Designing a minibinder against KhpA

Our target is the bacterial RNA-binding protein KhpA: MQDADKVFLEYVVKALVDNPNDVKLDRTVDEMGVLISLTVNPADMGKIIGRMGNTAKAIRTLLRIIGMKNNARVNLKINEPEGGMRPESRPVNGEMATKTVDQAMEDLKGI

We start from this 67-residue minibinder: QKESEKEKLKKIIKLLKLYFEFQDEIFDEFEKVGDNNPEEIKELKEMNEKFEKLFESRLIWLILIPQ

This is the structural model for those sequences.
């Protein structure tokens, strides 16, 4: 599996988005290491970037760790969609984050 | 070997989904509090940092530590 980082990322991203058939990855290698360029459906950009970029940060953390396992520096470029961005919108929940955080911590430990 | 890697992928996807759910909820709380209560903002930031560290630790364990 010479492109294990790309195959791994493709599987993960397709599992996270609503339009997996629109996911495209391009992998190139240069003097700075491996560059994976990711393109997703514009409607899924919010899911990949996340609020304040936190989802993209999580994905970059994953690739950093995979690179450590494979002795490679893996860099991610998320391609901008032409023609627009989807504004973030969400329902209002009203619940305290503390209760949900405690459950999330417990669920995380079970993994 | 192939089965073990598939199970690791499933666990990593679970980890990422939990991360995304947590991020949505914590940022919802940031939006509700706004700049009106610095103590609540500090508590939310501390919770987020704790979760981020645990998330990275679980990823490292799943990917780098032999199972």
């Amino acid at each position: 599996m010479q492109d294990a980082d790309k195959v791994f990322l493709e599987y993960v991203v397709k599992a996270l988005v609503d339009n997996p058939n629109d996911v495209k990855l391009d992998r190139t290698v240069d003097e700075m290491g491996v560059l994976i360029s990711l393109t997703v459906n514009p409607a899924d950009m919010g899911k990949i970037i996340g609020r304040m970029g936190n989802t993209a940060k999580a994905i970059r953390t994953l690739l950093r760790i995979i690179g450590m396992k494979n002795n490679a520096r893996v860099n991610l470029k998320i391609n901008e969609p032409e023609g627009g961005m989807r504004p973030e919108s969400r329902p209002v929940n009203g619940e305290m984050a503390t209760k949900t955080v405690d459950q999330a911590m417990e669920d995380l430990k079970g993994i | 070997q192939k089965e073990s890697e598939k199970e690791k992928l499933k666990k990593i996807i679970k980890l990422l989904k939990l991360y995304f759910e947590f991020q949505d909820e914590i940022f919802d709380e940031f939006e509700k509090v706004g700049d009106n209560n610095p103590e609540e903002i500090k508590e939310l930031k501390e919770m987020n940092e704790k979760f981020e560290k645990l998330f990275e630790s679980r990823l490292i364990w799943l990917i780098l530590i032999p199972q």

The structures and changes in binding described here are predictions from a computational model, not experimental observations.

We begin by swapping Glu25 to Leu in the binder's first helix and Arg58 to Lys in its second, and predicted binding is improved. Leu25 trades the target's Thr100 for Lys99 and Val101. Lys58 keeps the arginine's contact with target Leu108 and its hydrogen bond to the Ile111 backbone, and adds one to the Lys109 backbone. Either swap could be responsible. Both go forward into the parent, our best design so far.

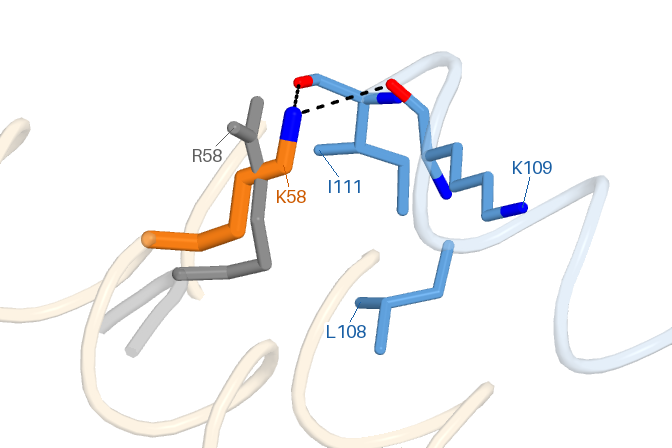
Arg58 to Lys beside target Leu108, Lys109 and Ile111, with the old side chain gray, the new one orange and the target's residues blue. In every panel, a dashed line is a polar contact in that particular model; the text goes by what most predictions agree on, which may be fewer bonds.

The next variant combines Tyr19 to His, Leu25 to Ala, Phe27 to Tyr and Lys50 to Glu. It is predicted to bind more tightly. His19 retains the target's Asn54 and Ala58, while little Ala25 sits against Thr100 and Val101. Tyr27 stays on Arg51 and Met52, and its added hydroxyl may explain a new hydrogen bond to Asn54. Glu50 settles against Met105, which the lysine only grazed. All four are kept, with the credit undivided.

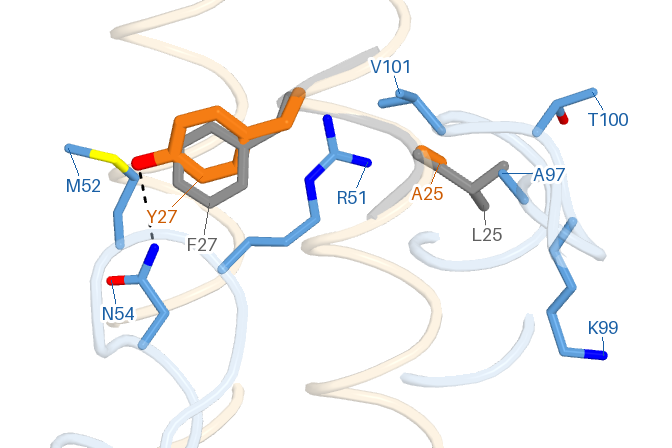
Leu25 to Ala and Phe27 to Tyr, with target Arg51, Met52, Asn54, Thr100 and Val101.

Now take Ile12 to Thr and Ile13 to Val, in the first helix. Together they are predicted to be beneficial. Each keeps its target partners, Phe8 and Leu62 for Thr12, Tyr11 and Ala15 for Val13, and each now reaches the target's Val12. Smaller branched side chains may let the helices nestle closer. This becomes the parent.

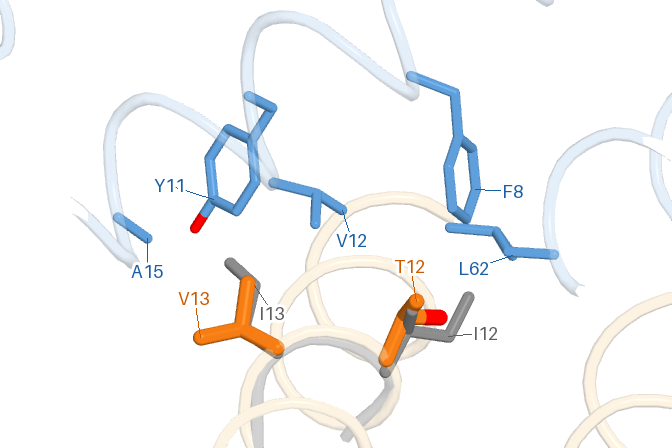
Ile12 to Thr and Ile13 to Val, with target Phe8, Tyr11, Val12, Ala15 and Leu62.

With Leu18 to Lys alone, predicted binding is sharply reduced. The leucine lies in the first helix against the target's Lys99, Ala104, Asp107 and Leu108. The lysine touches Asp107 and Ile111, but gives up Ala104 and Leu108 and brings its positive charge near Lys99. Lost hydrophobic packing and uncompensated repulsion are plausible costs, and the parent stays.

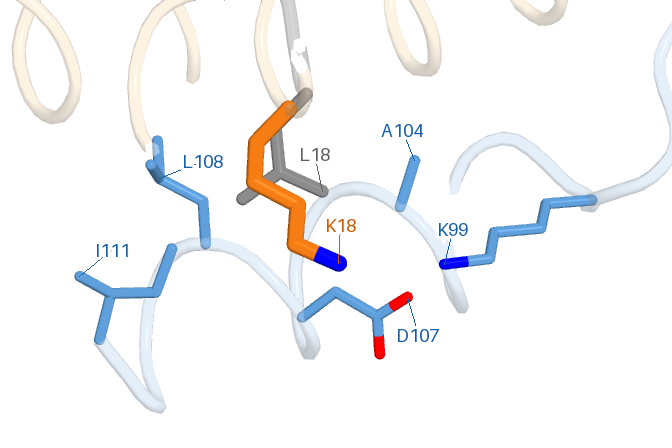
Leu18 to Lys among target Lys99, Ala104, Asp107, Leu108 and Ile111.

Pairing Leu9 to Gly with Leu18 to Met leaves predicted binding essentially unchanged. Without a side chain, binder position 9 hardly reaches the target's Phe8 and Tyr11. Met18 remains hydrophobic, holding Asp107 and Leu108 and exchanging Lys99 and Ala104 for Ile111. New contacts elsewhere, including a salt bridge from binder Glu50 to target Lys109, may offset the losses. Neither swap is kept.

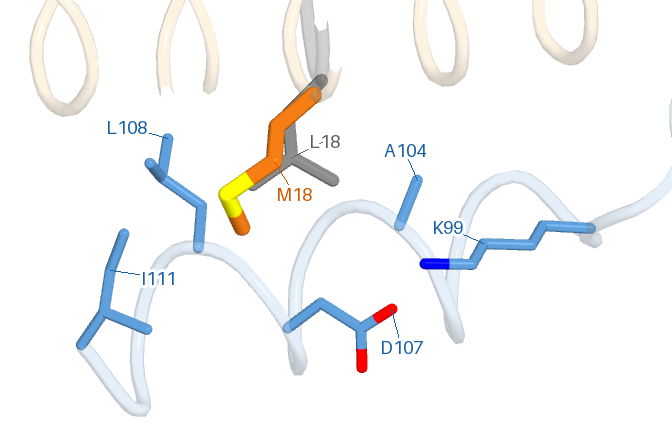
Leu18 to Met, with target Lys99, Ala104, Asp107, Leu108 and Ile111.

Leu9 to Phe with Glu21 to Ala, both in the first helix, is predicted to be neutral. The phenylalanine meets the same target rings as the leucine, Phe8 and Tyr11, and Ala21 still touches target Lys99. Extra bulk at position 9 seems to buy little, so we retain the parent.

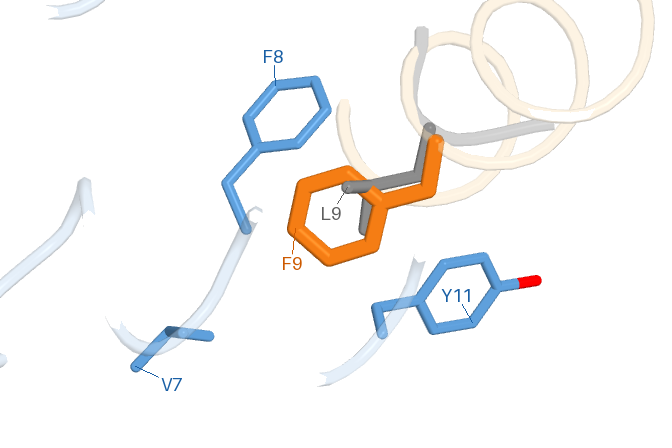
Leu9 to Phe next to target Val7, Phe8 and Tyr11.

Next come Phe22 to Leu and Asp28 to Ser, and this variant is predicted to bind much more weakly. Leu22 still meets the target's Val101 and Ala104, though with a smaller side chain. Neutral Ser28 cannot replace the aspartate's salt bridge to target Arg51. That missing charge pair is a natural suspect, but we cannot separate the swaps, and both are dropped.

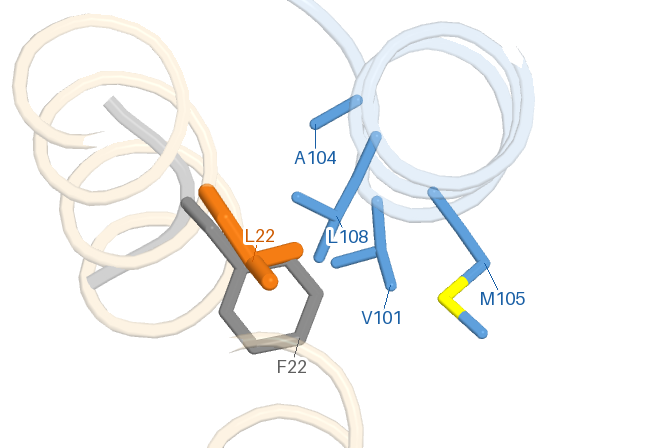
Phe22 to Leu, with target Val101, Ala104, Met105 and Leu108.

When we swap only Phe20 to Gln, predicted binding is improved. In the parent, this first-helix ring rests on Met96 in a target loop. The glutamine instead lies against the target's Thr55, hydrogen bonding to it and to the backbone of Lys47. An amide can satisfy polar groups that a phenyl ring cannot, which probably explains the gain. Gln20 goes forward.

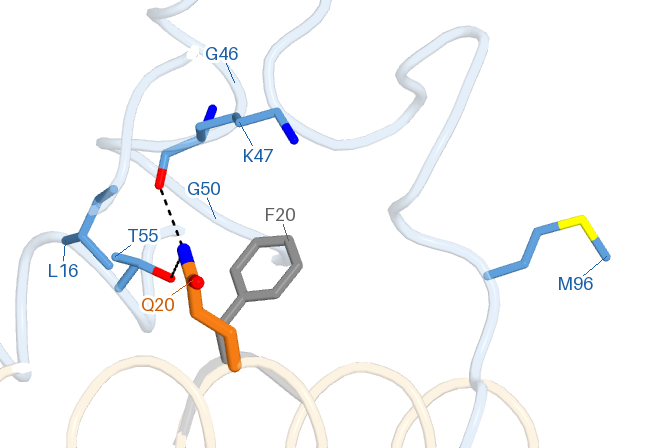
Phe20 to Gln, with target Lys47, Thr55 and Met96.

On this new parent we revisit Leu18 to Lys, and it is predicted to be neutral. The lysine again leaves the target's Ala104 and Leu108 and sits near Lys99, but now forms a salt bridge with Asp107. That pairing may repay the cost we saw earlier. The same swap can fare differently in parents just one residue apart. We keep Leu18.

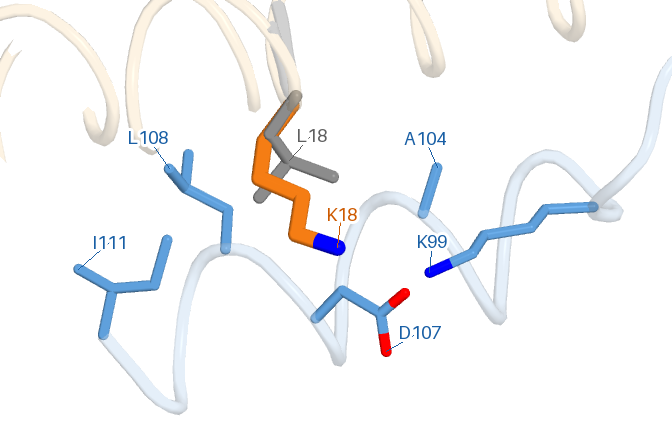
Leu18 to Lys in the Gln20 parent, with target Lys99, Asp107, Leu108 and Ile111.

Consider Lys17 to Arg, His19 to Trp, Glu50 to Asp and Phe51 to Asn. Predicted binding is greatly reduced. Arg17 exchanges packing on target Leu16 for a hydrogen bond to the Ala15 backbone, and Trp19 keeps Ala58 but loses Asn54. In the second helix, the shorter Asp50 scarcely reaches target Met105, and Asn51 lets go of Leu108. Putting a small polar group against that hydrophobic surface could be costly, though any of the four may contribute. None is kept.

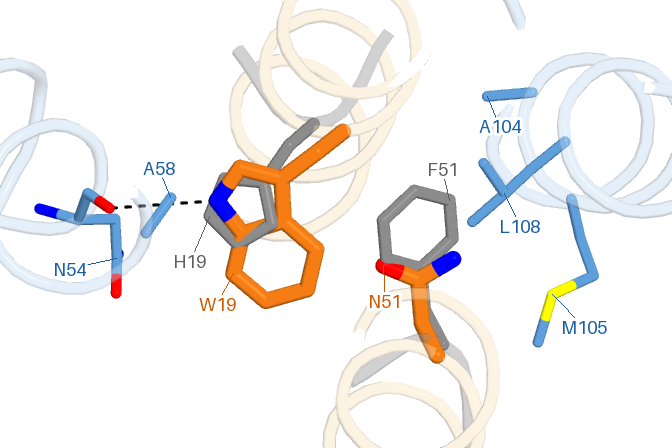
His19 to Trp and Phe51 to Asn, with target Asn54, Ala58, Met105 and Leu108.

Tyr27 to Phe and Glu50 to Lys restore two starting residues, and predicted binding is about the same. Either ring lies on the target's Arg51 and Met52, and in this parent the tyrosine no longer bonds to Asn54, so its hydroxyl seems dispensable. Lys50 loosens the contact with target Met105. The parent stands.

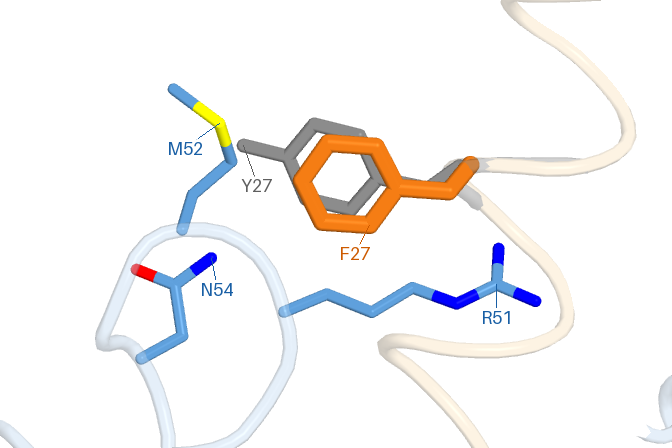
Tyr27 to Phe, with target Arg51, Met52 and Asn54.

Glu29 to Ile together with Lys58 to Trp is predicted to be strongly deleterious. No reliable binding arrangement emerges, so we can reason only from the parent. There, Glu29 just brushes target Val101, while Lys58 hydrogen bonds to the backbone of Lys109 and Ile111. A bulky indole may be unable to take over that job. We discard both.

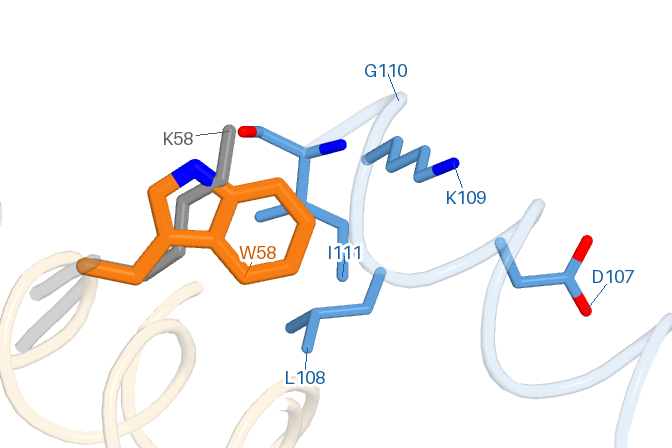
Lys58 to Trp, laid onto the parent's pose, with target Leu108, Lys109 and Ile111.

For Asp24 to Lys with Phe55 to Thr, predicted binding is heavily reduced, and the binder's placement is uncertain. In the parent, Asp24 touches target Ala97 and makes a backbone hydrogen bond with Arg51, while Phe55, in the second helix, covers target Ala58. A positive charge near the arginine or the loss of the ring could each hurt. Neither goes forward.

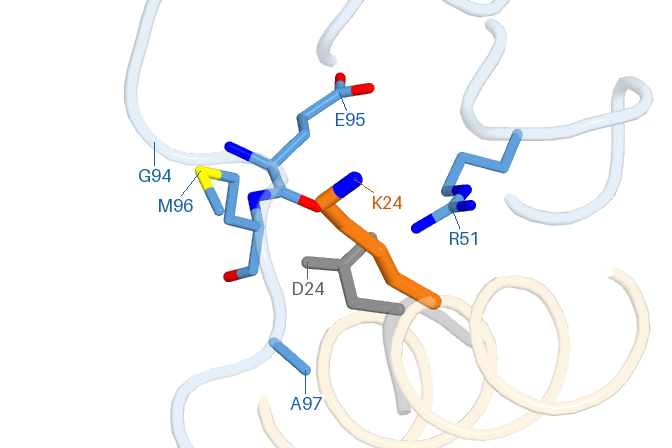
Asp24 to Lys, laid onto the parent's pose, with target Arg51, Met96 and Ala97.

A variant carrying Leu9 to Asn and His19 to Met is predicted to bind more weakly. Asn9 still contacts the target's Phe8 and Tyr11, but Met19 loses Asn54 and only skims Ala58. Target Arg51 also changes salt-bridge partners, from binder Glu31 to Asp24. Since position 9 has tolerated very different residues, the histidine looks the likelier loss. The parent remains.

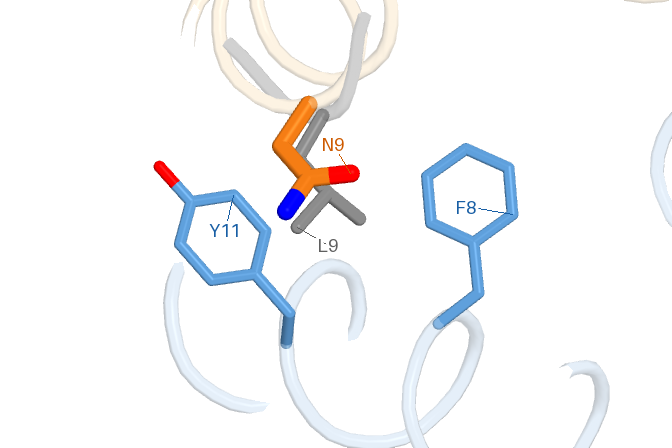
Leu9 to Asn beside target Phe8 and Tyr11.

We then combine Glu21 to Lys, Phe22 to Leu, Asp24 to Glu and Ile63 to Ala. The set is predicted to be highly deleterious, and yields no dependable model of the complex. Lys21 would turn the parent's salt bridge with target Lys99 into a meeting of like charges. Leu22 offers less bulk to Val101, and Glu24 lengthens the side chain beside Ala97. Ala63, in the second helix, could hardly span the target's Phe8, Ile65, Ile66 and Lys69 as isoleucine does. The cause is unresolved, and all are dropped.

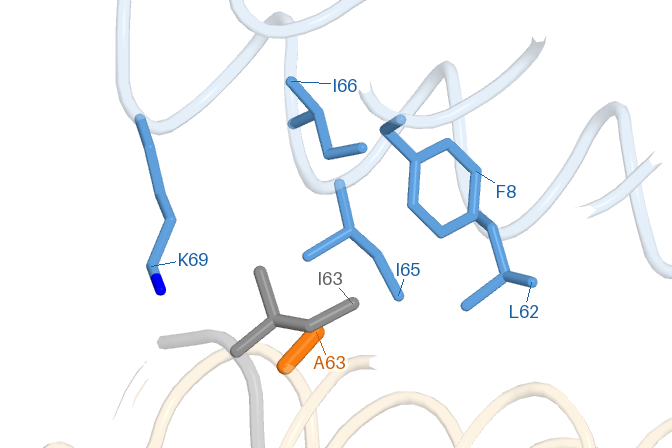
Ile63 to Ala, with target Phe8, Leu62, Ile65, Ile66 and Lys69.

With Leu9 to Ser and Lys58 to Glu, the binder is predicted to bind far more weakly. Ser9 keeps the target's Phe8 and Tyr11. Glu58, however, loses the backbone hydrogen bonds to Lys109 and Ile111 and makes only glancing contact with Leu108 and Ile111. A carboxylate cannot donate to backbone carbonyls, making this the more plausible cause. We stay with the parent.

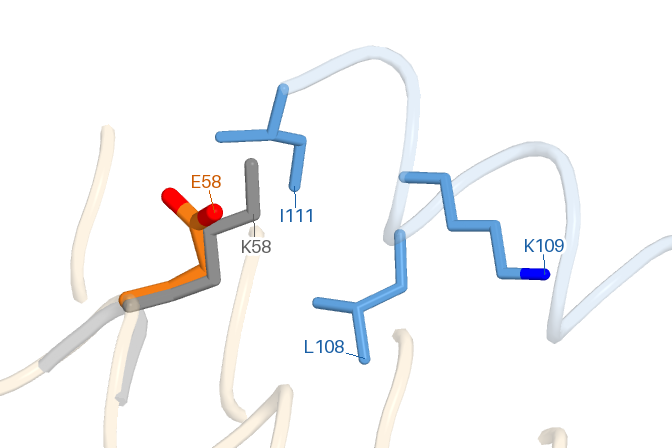
Lys58 to Glu, with target Leu108, Lys109 and Ile111.

Now we try Glu5 to Leu, Lys14 to Asp, Phe22 to Met and Glu50 to Asn. Predicted binding is effectively unchanged. Leu5 finds the target's Phe8, where the glutamate had no lasting contact, and Met22 preserves the packing on Val101 and Ala104. Asp14 and Asn50 draw back from target Ile111 and Met105, respectively. Gains and losses may cancel, and none of these swaps is adopted.

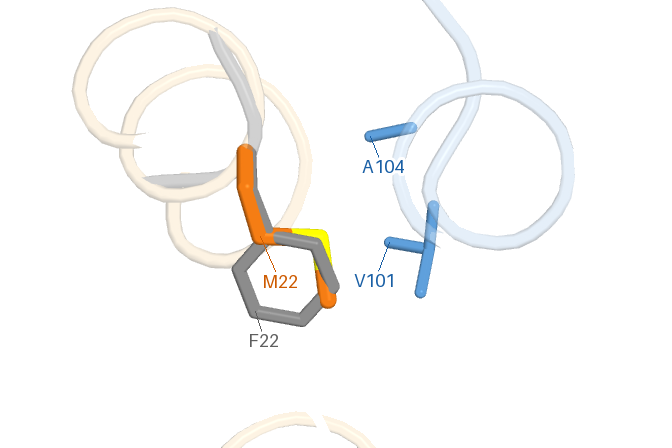
Phe22 to Met against target Val101 and Ala104.

Glu5 to His plus Glu21 to Pro leaves predicted binding much reduced, without a trustworthy pose. Glu5 has no consistent target partner in the parent, whereas Glu21 pairs with target Lys99. Alanine was tolerated at position 21 in an earlier parent, so proline's tendency to break a helix may matter more than the missing charge. The pair is set aside.

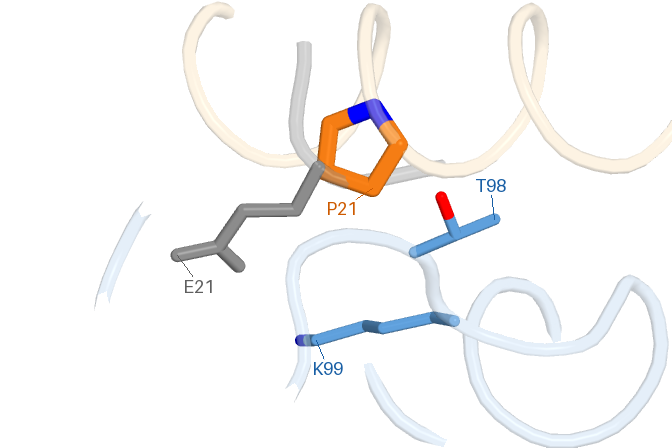
Glu21 to Pro near target Thr98 and Lys99.

Leu9 to Asn, Lys10 to Arg, Leu16 to Ala and Leu18 to Phe, all in the first helix, are together predicted to be very deleterious. This complex cannot be modelled with confidence. In the parent, Leu9 lies on the target's aromatic rings and Lys10 barely meets Tyr11. Ala16 might leave a gap against target Val12, Leu16 and Ala58, and Phe18 might crowd Ala104 and Leu108. We keep the parent.

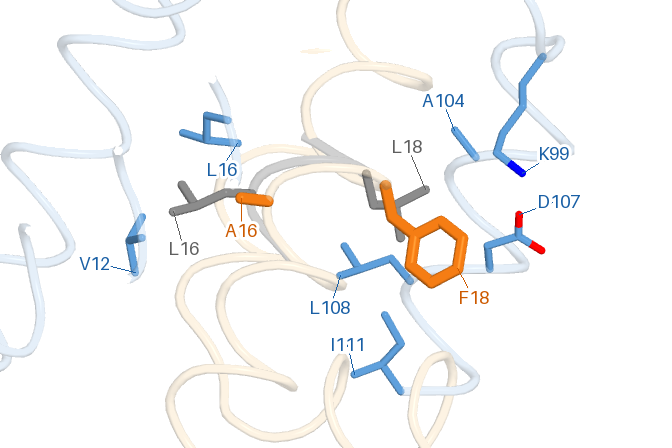
Leu18 to Phe and Leu16 to Ala, laid onto the parent's pose, with target Val12, Leu16, Ala104 and Leu108.

The best design overall is therefore the one that introduced Gln20. It also carries Thr12, Val13, His19, Ala25, Tyr27, Glu50 and Lys58, and is predicted to bind far more tightly than the start, with a confidently modelled interface.

Here is its sequence: QKESEKEKLKKTVKLLKLHQEFQDAIYDEFEKVGDNNPEEIKELKEMNEEFEKLFESKLIWLILIPQ

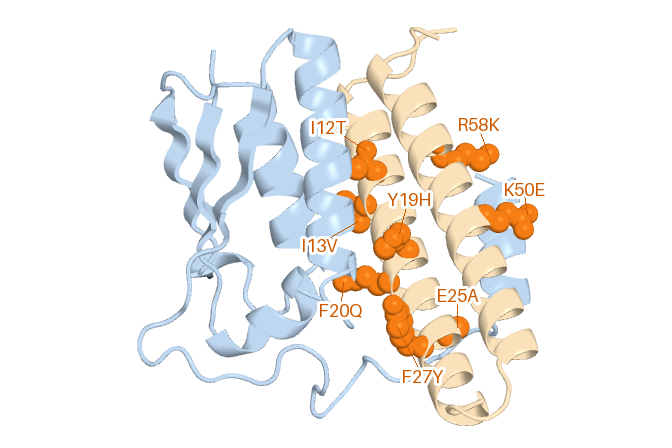
The final complex, with the target pale blue, the binder pale orange and side chains that differ from the start as orange spheres.

So what does KhpA want? The predictions favor hydrophobic coverage of two regions. Binder Leu16, Phe55, Leu59 and Ile63, with compact branched residues at 12 and 13, cover the target surface around Phe8, Val12, Ala58, Leu62 and Ile65. Binder Leu18, Phe22 and Phe51 meet the helix bearing Val101, Ala104, Met105 and Leu108.

They also favor well-placed polar groups in the binder: glutamine at 20 for the target's Thr55 and Lys47 backbone, histidine at 19 beside Asn54, lysine at 58 for the backbone at the target's end, and acidic residues at 28 and 31 facing Arg51. Binder positions 9 and 50 appear more forgiving, and either phenylalanine or tyrosine serves at 27.

The predictions argue against small replacements at binder positions 16, 51, 55 and 63, glutamate or tryptophan at 58, proline at 21, lysine at 21 or 24, and removing the charge at 28, although each was tried only alongside other swaps. Lysine at 18, tested alone, is at best neutral for predicted binding.